# Editing a nanobody against a Hyphomicrobium response regulator

The target is a response regulator from Hyphomicrobium: MSIVFARERVSDSSREVGVLIVEDSWNVAQSIKATVERAGGRALGPVPTVREALHALDTQPVSLALVDMNLRDGFADPLVDELIARAIPYAIITAYEALPSNADRAALDRMMKPLDHERIASLISRFTGPAQDDQSAQV

The starting nanobody, numbered sequentially rather than by an antibody scheme: QVQLQESGGGLVQAGGSLRLSCVASGRINSSFLNVWFRQAPGKERKFVAAIFGSFIRYAESVKGRFTISRDNAKNTVHLQMNSLKPEDTAVYYCHSFDVRRARGYWGKGTQVTVSS

Predicted starting complex, target first:
């Protein structure tokens, strides 16, 4: 193996913020993916189930999760519990007014369908915008 | 790698105040999400407060009483705890999440005990 791994980055995409998209509607998932990518994020998934989302948390560097609470395998409460336990930032997408209060309190944002893609892009931009990552090499 | 150390815990009477500090050994910046959690004996660790740049969130049980803040010059996150209640008794943990690397770091915790 070459010296390419001297720093933690394996590819140029290591500066891209990984955004896990959890949504079981194909057209909605693709529109969110497009918005994430246009805002400078790296779309992970989309995945349609809690099980696949949990697997993604175990196997990929997730910086932010966008979670549809109403999925084919039920509400996404177990996923939100795990995001909170791992202290991974997330935002909730829902067609319903009633949500578990714990999910609301820790979320960075809560968005009703139909989606406001400017609001999604704004959230992603907080993660991908200019940062202090050019600071001391000790970071 | 970031190492976190909490301080400022202790014993205080109900209605009193404490200020917790979390000092990071590595540089933290605006791309870090900083969170305070707490864990009472025999219970699950629970969210208390988060700060991410100008974005701030609190658990409902502490809203209006606790204030999270960040001092970038000192590489420190604070939790000002006012109007303390016995139910605030817990070990308080600092967590810092590097959103760019998707990597989180935990402190060792500091005990807060609120007597009636």
């Amino acid at each position: 193996m070459s010296i390419v791994f001297a720093r933690e980055r394996v590819s140029d995409s290591s500066r891209e913020v990984g955004v896990l998209i959890v949504e079981d509607s194909w057209n909605v998932a693709q529109s969110i993916k497009a918005t994430v990518e246009r805002a400078g994020g790296r779309a992970l998934g989309p995945v349609p189930t809690v099980r696949e989302a949990l697997h993604a948390l175990d196997t990929q560097p997730v910086s932010l999760a966008l979670v549809d609470m109403n999925l084919r395998d039920g509400f996404a409460d177990p996923l939100v519990d795990e995001l909170i336990a791992r202290a991974i930032p997330y935002a909730i997408i829902t067609a319903y007014e009633a949500l578990p209060s714990n999910a609301d309190r820790a979320a960075l944002d809560r968005m009703m369908k139909p989606l406001d893609h400017e609001r999604i892009a704004s959230l992603i931009s907080r993660f991908t915008g200019p940062a202090q990552d050019d600071q001391s090499a000790q970071v | 790698q970031v190492q976190l150390q909490e301080s400022g815990g202790g014993l205080v009477q109900a209605g009193g105040s404490l200020r917790l500090s979390c000092v990071a050994s590595g540089r933290i910046n605006s791309s870090f999400l900083n969170v305070w959690f707490r864990q009472a004996p025999g219970k699950e660790r629970k969210f208390v407060a988060a700060i991410f740049g100008s974005f701030i969130r609190y658990a409902e049980s502490v809203k209006g009483r606790f204030t999270i803040s960040r001092d970038n010059a000192k590489n420190t996150v604070h939790l000002q705890m006012n109007s303390l209640k016995p139910e605030d008794t817990a070990v308080y943990y600092c967590h810092s999440f590097d959103v760019r690397r998707a990597r989180g770091y935990w402190g060792k915790g500091t005990q807060v005990t609120v007597s009636s």

All structures and binding outcomes here are predictions from modelled interfaces, not measurements.

## Design 1

R27H with R100Y is predicted to be strongly deleterious. In the starting binder, Arg100 of CDR3 hydrogen-bonds to the backbone of target Phe127 and Gly129, while Arg27 of CDR1 has no lasting contact. Losing those bonds is the likelier cause, though the variant cannot be placed reliably.

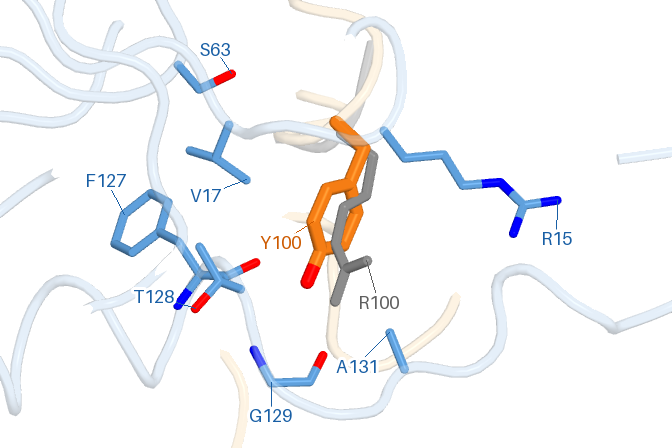
R100Y overlaid on the earlier pose near target Phe127 and Gly129, with the old side chain gray, the new one orange and target residues blue. Dashes in these pictures mark polar contacts in a single prediction; only those that persist from model to model count as bonds in the text.

## Design 2

Combining R27E and A102R gives a far poorer predicted binder than the start. Binder Ala102 rests against target Pro61, where a long, charged arginine may not fit. With no dependable pose, the charge reversal at 27 cannot be excluded.

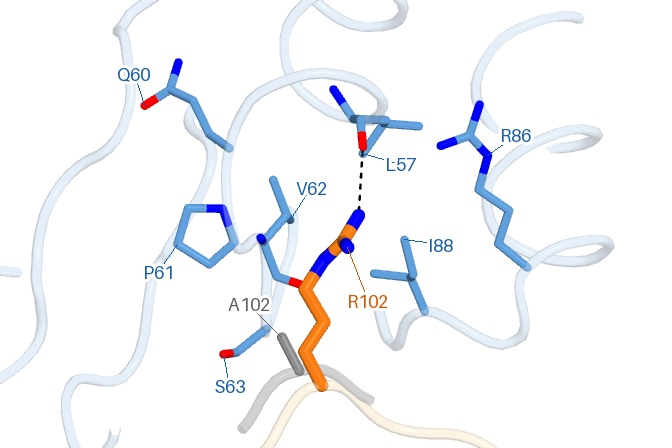
A102R beside target Pro61, Val62 and Ser63.

## Design 3

N29S plus F97Y is predicted to be severely damaging. Binder Asn29 only grazes target Asp133, whereas Phe97 lies against target Ser63 and Pro89. Suspicion falls on 97, but the variant's placement is uncertain.

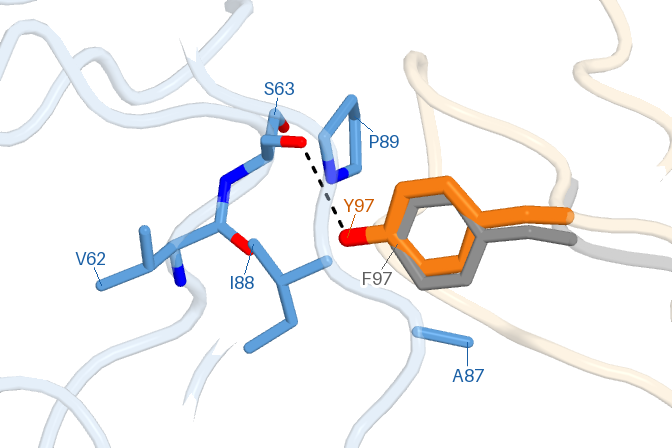
F97Y near target Ser63 and Pro89.

## Design 4

F97Y alone is also predicted to be strongly deleterious. Adding a hydroxyl to the ring beside target Ser63 and Pro89 is enough to leave the pose undefined, perhaps because a polar group is costly to bury here.

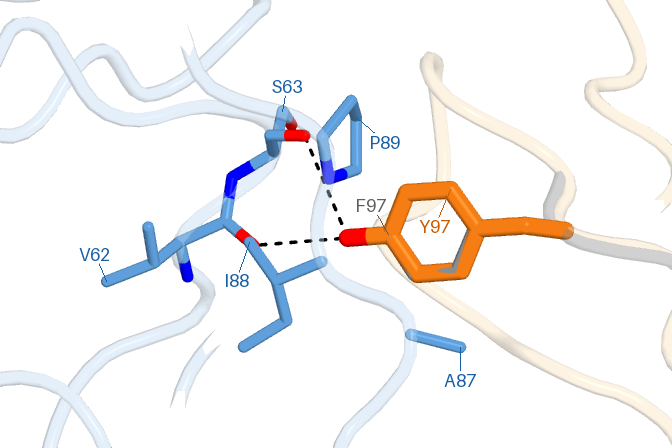
F97Y among target Val62, Ser63, Ile88 and Pro89.

## Design 5

R100T makes a much poorer predicted binder. No reliable complex emerges, but threonine is probably too short to reproduce arginine's bonds to the backbone of target Phe127 and Gly129.

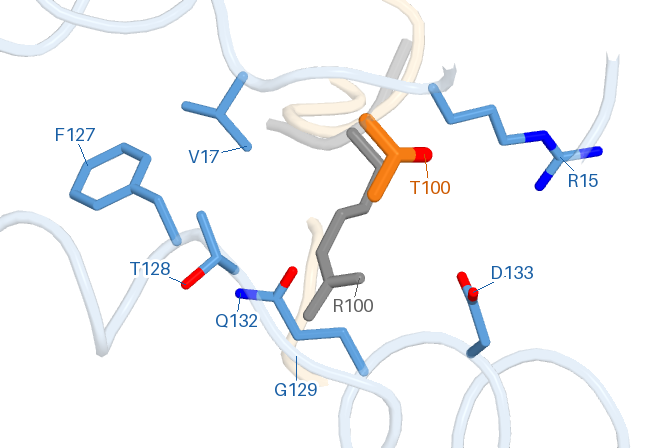
R100T near target Phe127, Thr128 and Gly129.

## Design 6

F97L with R103K is predicted to be deleterious, leaving the start as the running best. Binder Leu97 keeps target Pro89 but loses Ser63, and neither residue at 103 engages the target steadily. The binder shifts, losing its Val99 backbone bond to Ser63 and its Ala102 contact with Pro61. The ring at 97 may help seat CDR3.

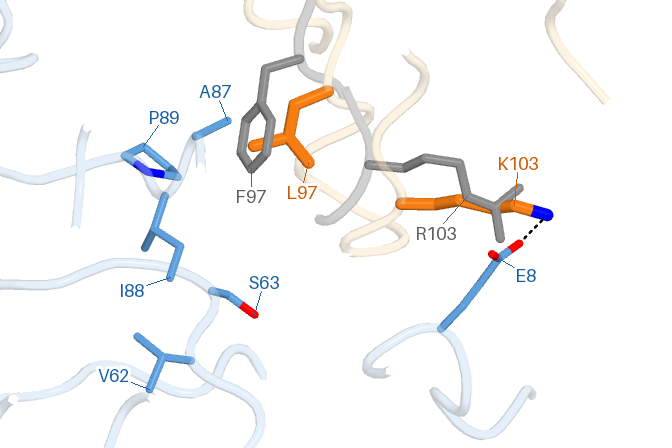
F97L and R103K, with target Glu8, Ser63 and Pro89.

## Design 7

F55I is predicted to be beneficial and becomes the running best. In CDR2, Phe55 touches target Leu108 and Arg126; isoleucine keeps only Leu108, while binder Val99 gains packing against target Ser63. A compact aliphatic side chain may suit the leucine better, though the contacts do not fully explain the gain.

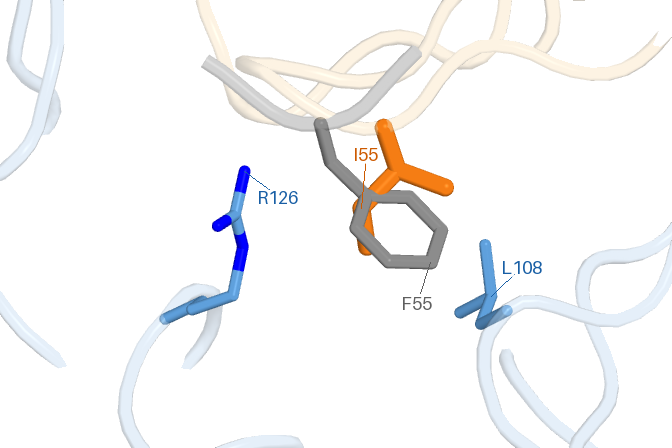
F55I beside target Leu108 and Arg126.

## Design 8

On the Ile55 background, F97Y is predicted to be severely damaging. Tyrosine hydrogen-bonds to the backbone of target Val62 but gives up Ile88. Binder Phe52 gains a backbone bond to target Arg126, and binder Val99 loses its packing with Ser63. Extra hydrogen bonds evidently do not guarantee a better prediction.

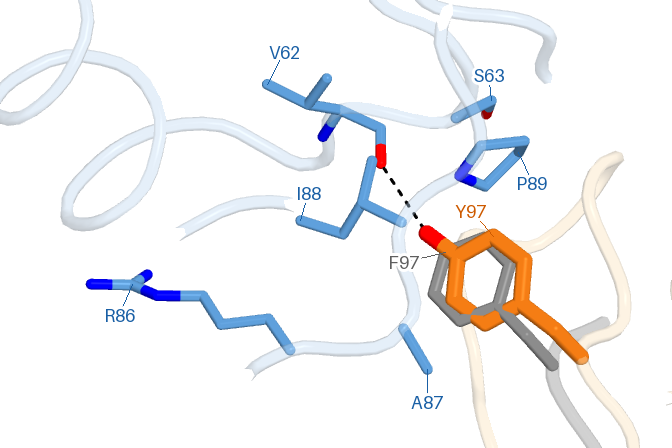
F97Y with target Val62, Ser63, Ile88 and Pro89.

## Design 9

L33I and S54Y together are predicted to be neutral and are not kept. Binder Ile33 adds target Leu108 and Phe127 to the existing Pro89 contact, while position 54 still only brushes target Arg126. The pose moves, gaining packing on target Val17, Ala87 and Arg126 but losing some on Ile88, Ala106 and Leu108, apparently an even trade.

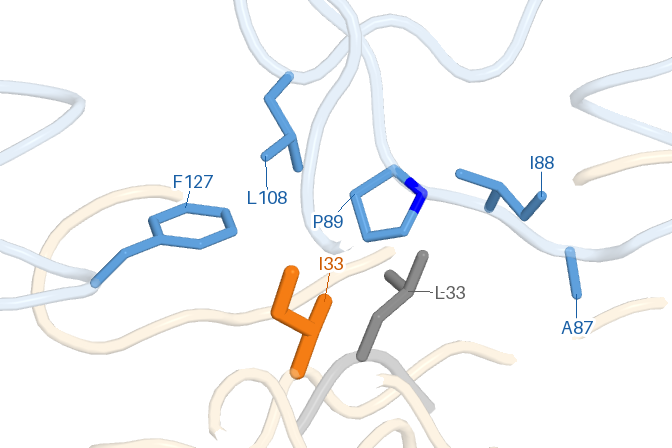
L33I near target Pro89, Leu108 and Phe127.

## Design 10

V99S yields a poorer predicted binder. Serine retains the backbone bond to target Ser63 and the contact with Phe127, but no longer packs against Ser63. Binder Ser54 and Ile55 pick up target Arg126 without making good the loss, suggesting that valine's nonpolar bulk matters.

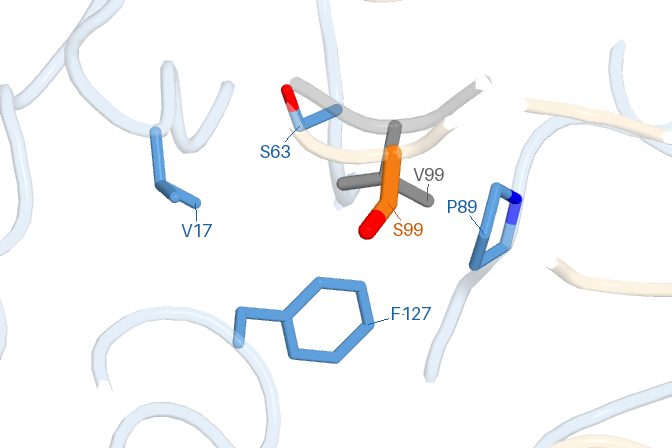
V99S with target Ser63 and Phe127.

## Design 11

S31K with F97Y is predicted to be advantageous, and both edits enter the running best. Binder Ser31 hardly reaches target Phe127; lysine lies along Phe127 and Ala131 and hydrogen-bonds to the backbone of Arg126 and Gly129, a good use of a long chain tipped with a donor. Binder Tyr97 bonds to the target's Val62 backbone and keeps Ile88 and Pro89. The pose shifts, bringing binder Ser54 and Ile55 onto Arg126.

Only Lys31 separates this from design 8, so it accounts for the rescue. Whether tyrosine now outperforms phenylalanine is untested.

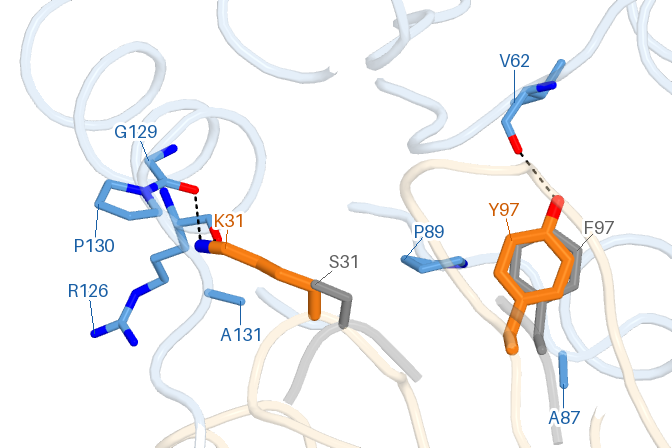
F97Y and S31K, with target Val62, Pro89, Arg126 and Gly129.

## Design 12

N29D is predicted to be tolerated, without benefit, and is left behind. Binder Asn29 touches target Ala131 and Asp133; aspartate keeps only Ala131. Like charges may keep the two aspartates apart, at little apparent cost.

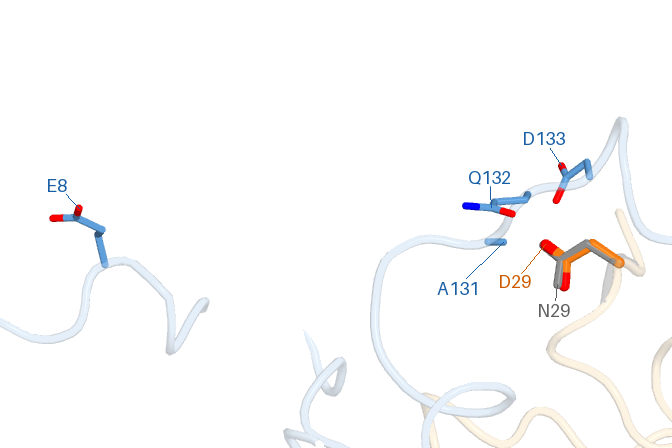
N29D near target Ala131 and Asp133.

## Design 13

With N29R and R57L, the nanobody is a far poorer predicted binder. Its Arg57 hydrogen-bonds to the backbone of target Ala107 and Leu108; leucine covers that stretch but has no side-chain donor. Binder Arg29 only skims target Ala131 and Gln132, and binder Phe52 loses Leu108. The missing bonds are a plausible cause, though the edits are not separated.

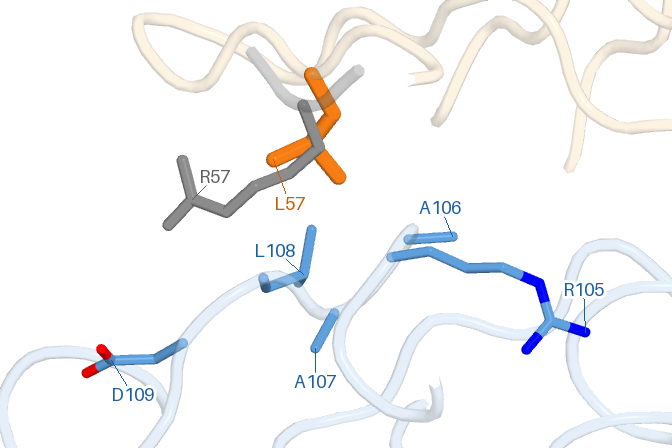
R57L along target Ala106, Ala107 and Leu108.

## Design 14

S30V plus R100M is predicted to be strongly deleterious. In the running best, Ser30 hydrogen-bonds to the backbone of target Gln132, and Arg100 sits near the like-charged target Arg15. Any relief from that repulsion seems outweighed by removing two polar side chains, but there is no trustworthy pose to check.

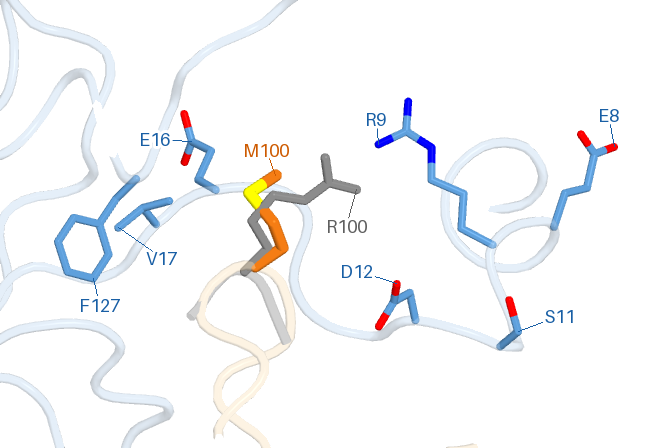
R100M with target Glu16, Val17 and Phe127.

## Design 15

Y97M is predicted to be neutral, so tyrosine stays. Methionine holds target Pro89 but loses Ile88 and the Val62 bond. Meanwhile binder Lys31 gains packing on target Arg126 and Pro130, and binder Phe52 on Arg126. Neither ring nor hydroxyl appears essential in this background.

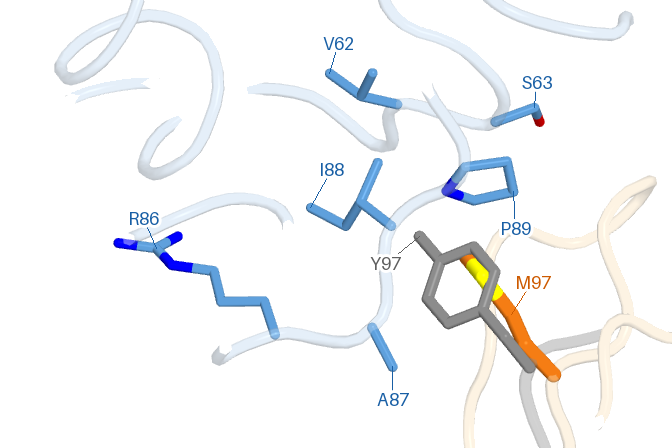
Y97M near target Val62, Ile88 and Pro89.

## Design 16

Pairing I55F with Y97L is predicted to be severely damaging. Binder Phe55 trades target Arg126 for Ala107, binder Ser54 loses its bond to Arg126, and Leu97 keeps only target Pro89. Methionine tolerates that same reduced contact, so leucine's branched shape, the reversal at 55, or both may be responsible.

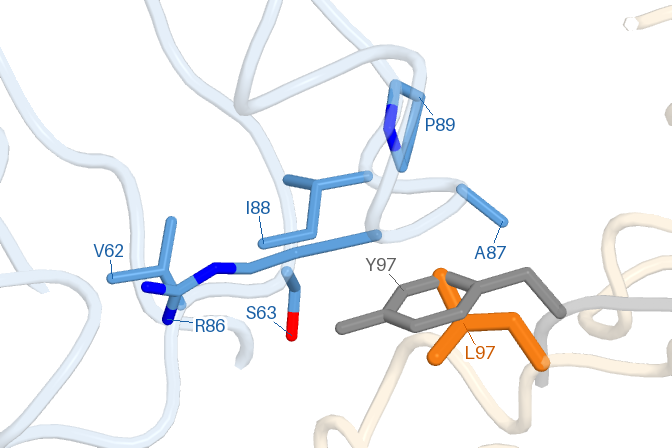
Y97L beside target Val62, Ile88 and Pro89.

## Design 17

L33Y with A102P gives a better predicted binder and the new running best. Where binder Leu33 reaches only target Pro89, tyrosine spans Ala87, Ile88, Pro89 and Leu108. Binder Pro102 adds target Val62 to Pro61, and binder Phe52 gains Arg126. The ring plausibly fills a nonpolar patch while proline may stiffen CDR3; neither can be credited alone.

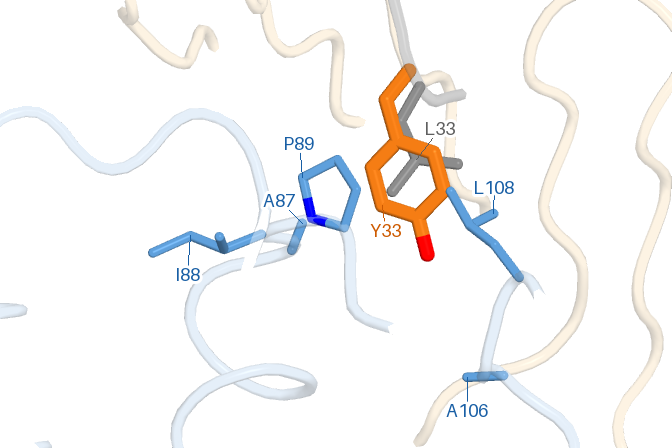
L33Y against target Ala87, Ile88, Pro89 and Leu108.

## Design 18

K31S with Y33R is predicted to be strongly deleterious. The pair removes the lysine's bonds to target Arg126 and Gly129 and puts a charge where binder Tyr33 covers nonpolar residues. Either could hurt, and the variant has no well-defined pose.

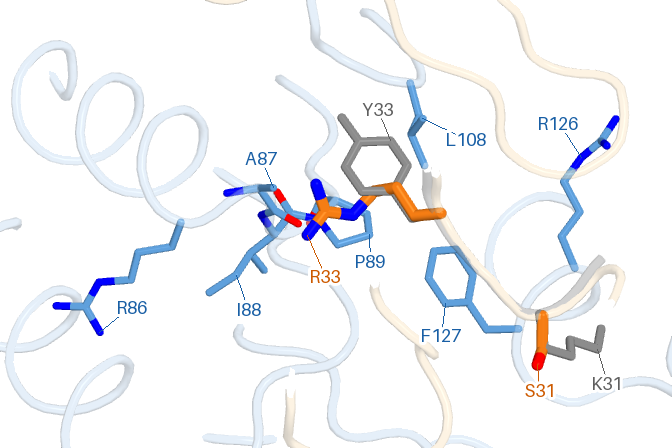
Y33R and K31S overlaid on the earlier pose, near target Pro89, Leu108, Arg126 and Phe127.

## What this target wants

The overall best is design 17, a far better predicted binder than the start, with a confidently modelled interface. It carries S31K, L33Y, F55I, F97Y and A102P: QVQLQESGGGLVQAGGSLRLSCVASGRINSKFYNVWFRQAPGKERKFVAAIFGSIIRYAESVKGRFTISRDNAKNTVHLQMNSLKPEDTAVYYCHSYDVRRPRGYWGKGTQVTVSS

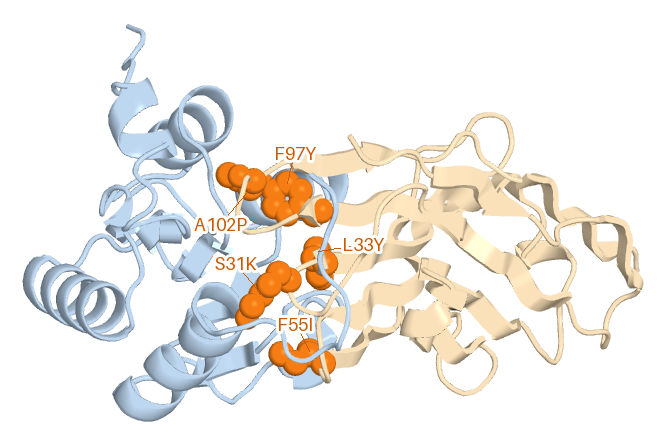
The final complex, with the target pale blue, the binder pale orange and side chains that differ from the start as orange spheres.

The predictions favor long hydrogen-bond donors that reach exposed target backbone: binder Lys31 to Arg126 and Gly129, Arg57 to Ala107 and Leu108, and Arg100 to Gly129. Binder Glu60 adds a salt bridge to target Arg105, though no edit tests it.

They also favor nonpolar cover over target Ala87 to Pro89, Leu108 and Phe127. The binder supplies it with aromatics at 33 and 52, isoleucine at 55 and valine at 99, while Pro102 lies against target Pro61 and Val62. Binder position 97 depends on context: phenylalanine fares best without Lys31, and tyrosine or methionine serves with it.

The predictions disfavor threonine at 100, serine at 99 and tyrosine at 97 without Lys31. On the weaker evidence of paired edits, they also argue against leucine at 57 or 97 and arginine at 33 or 102.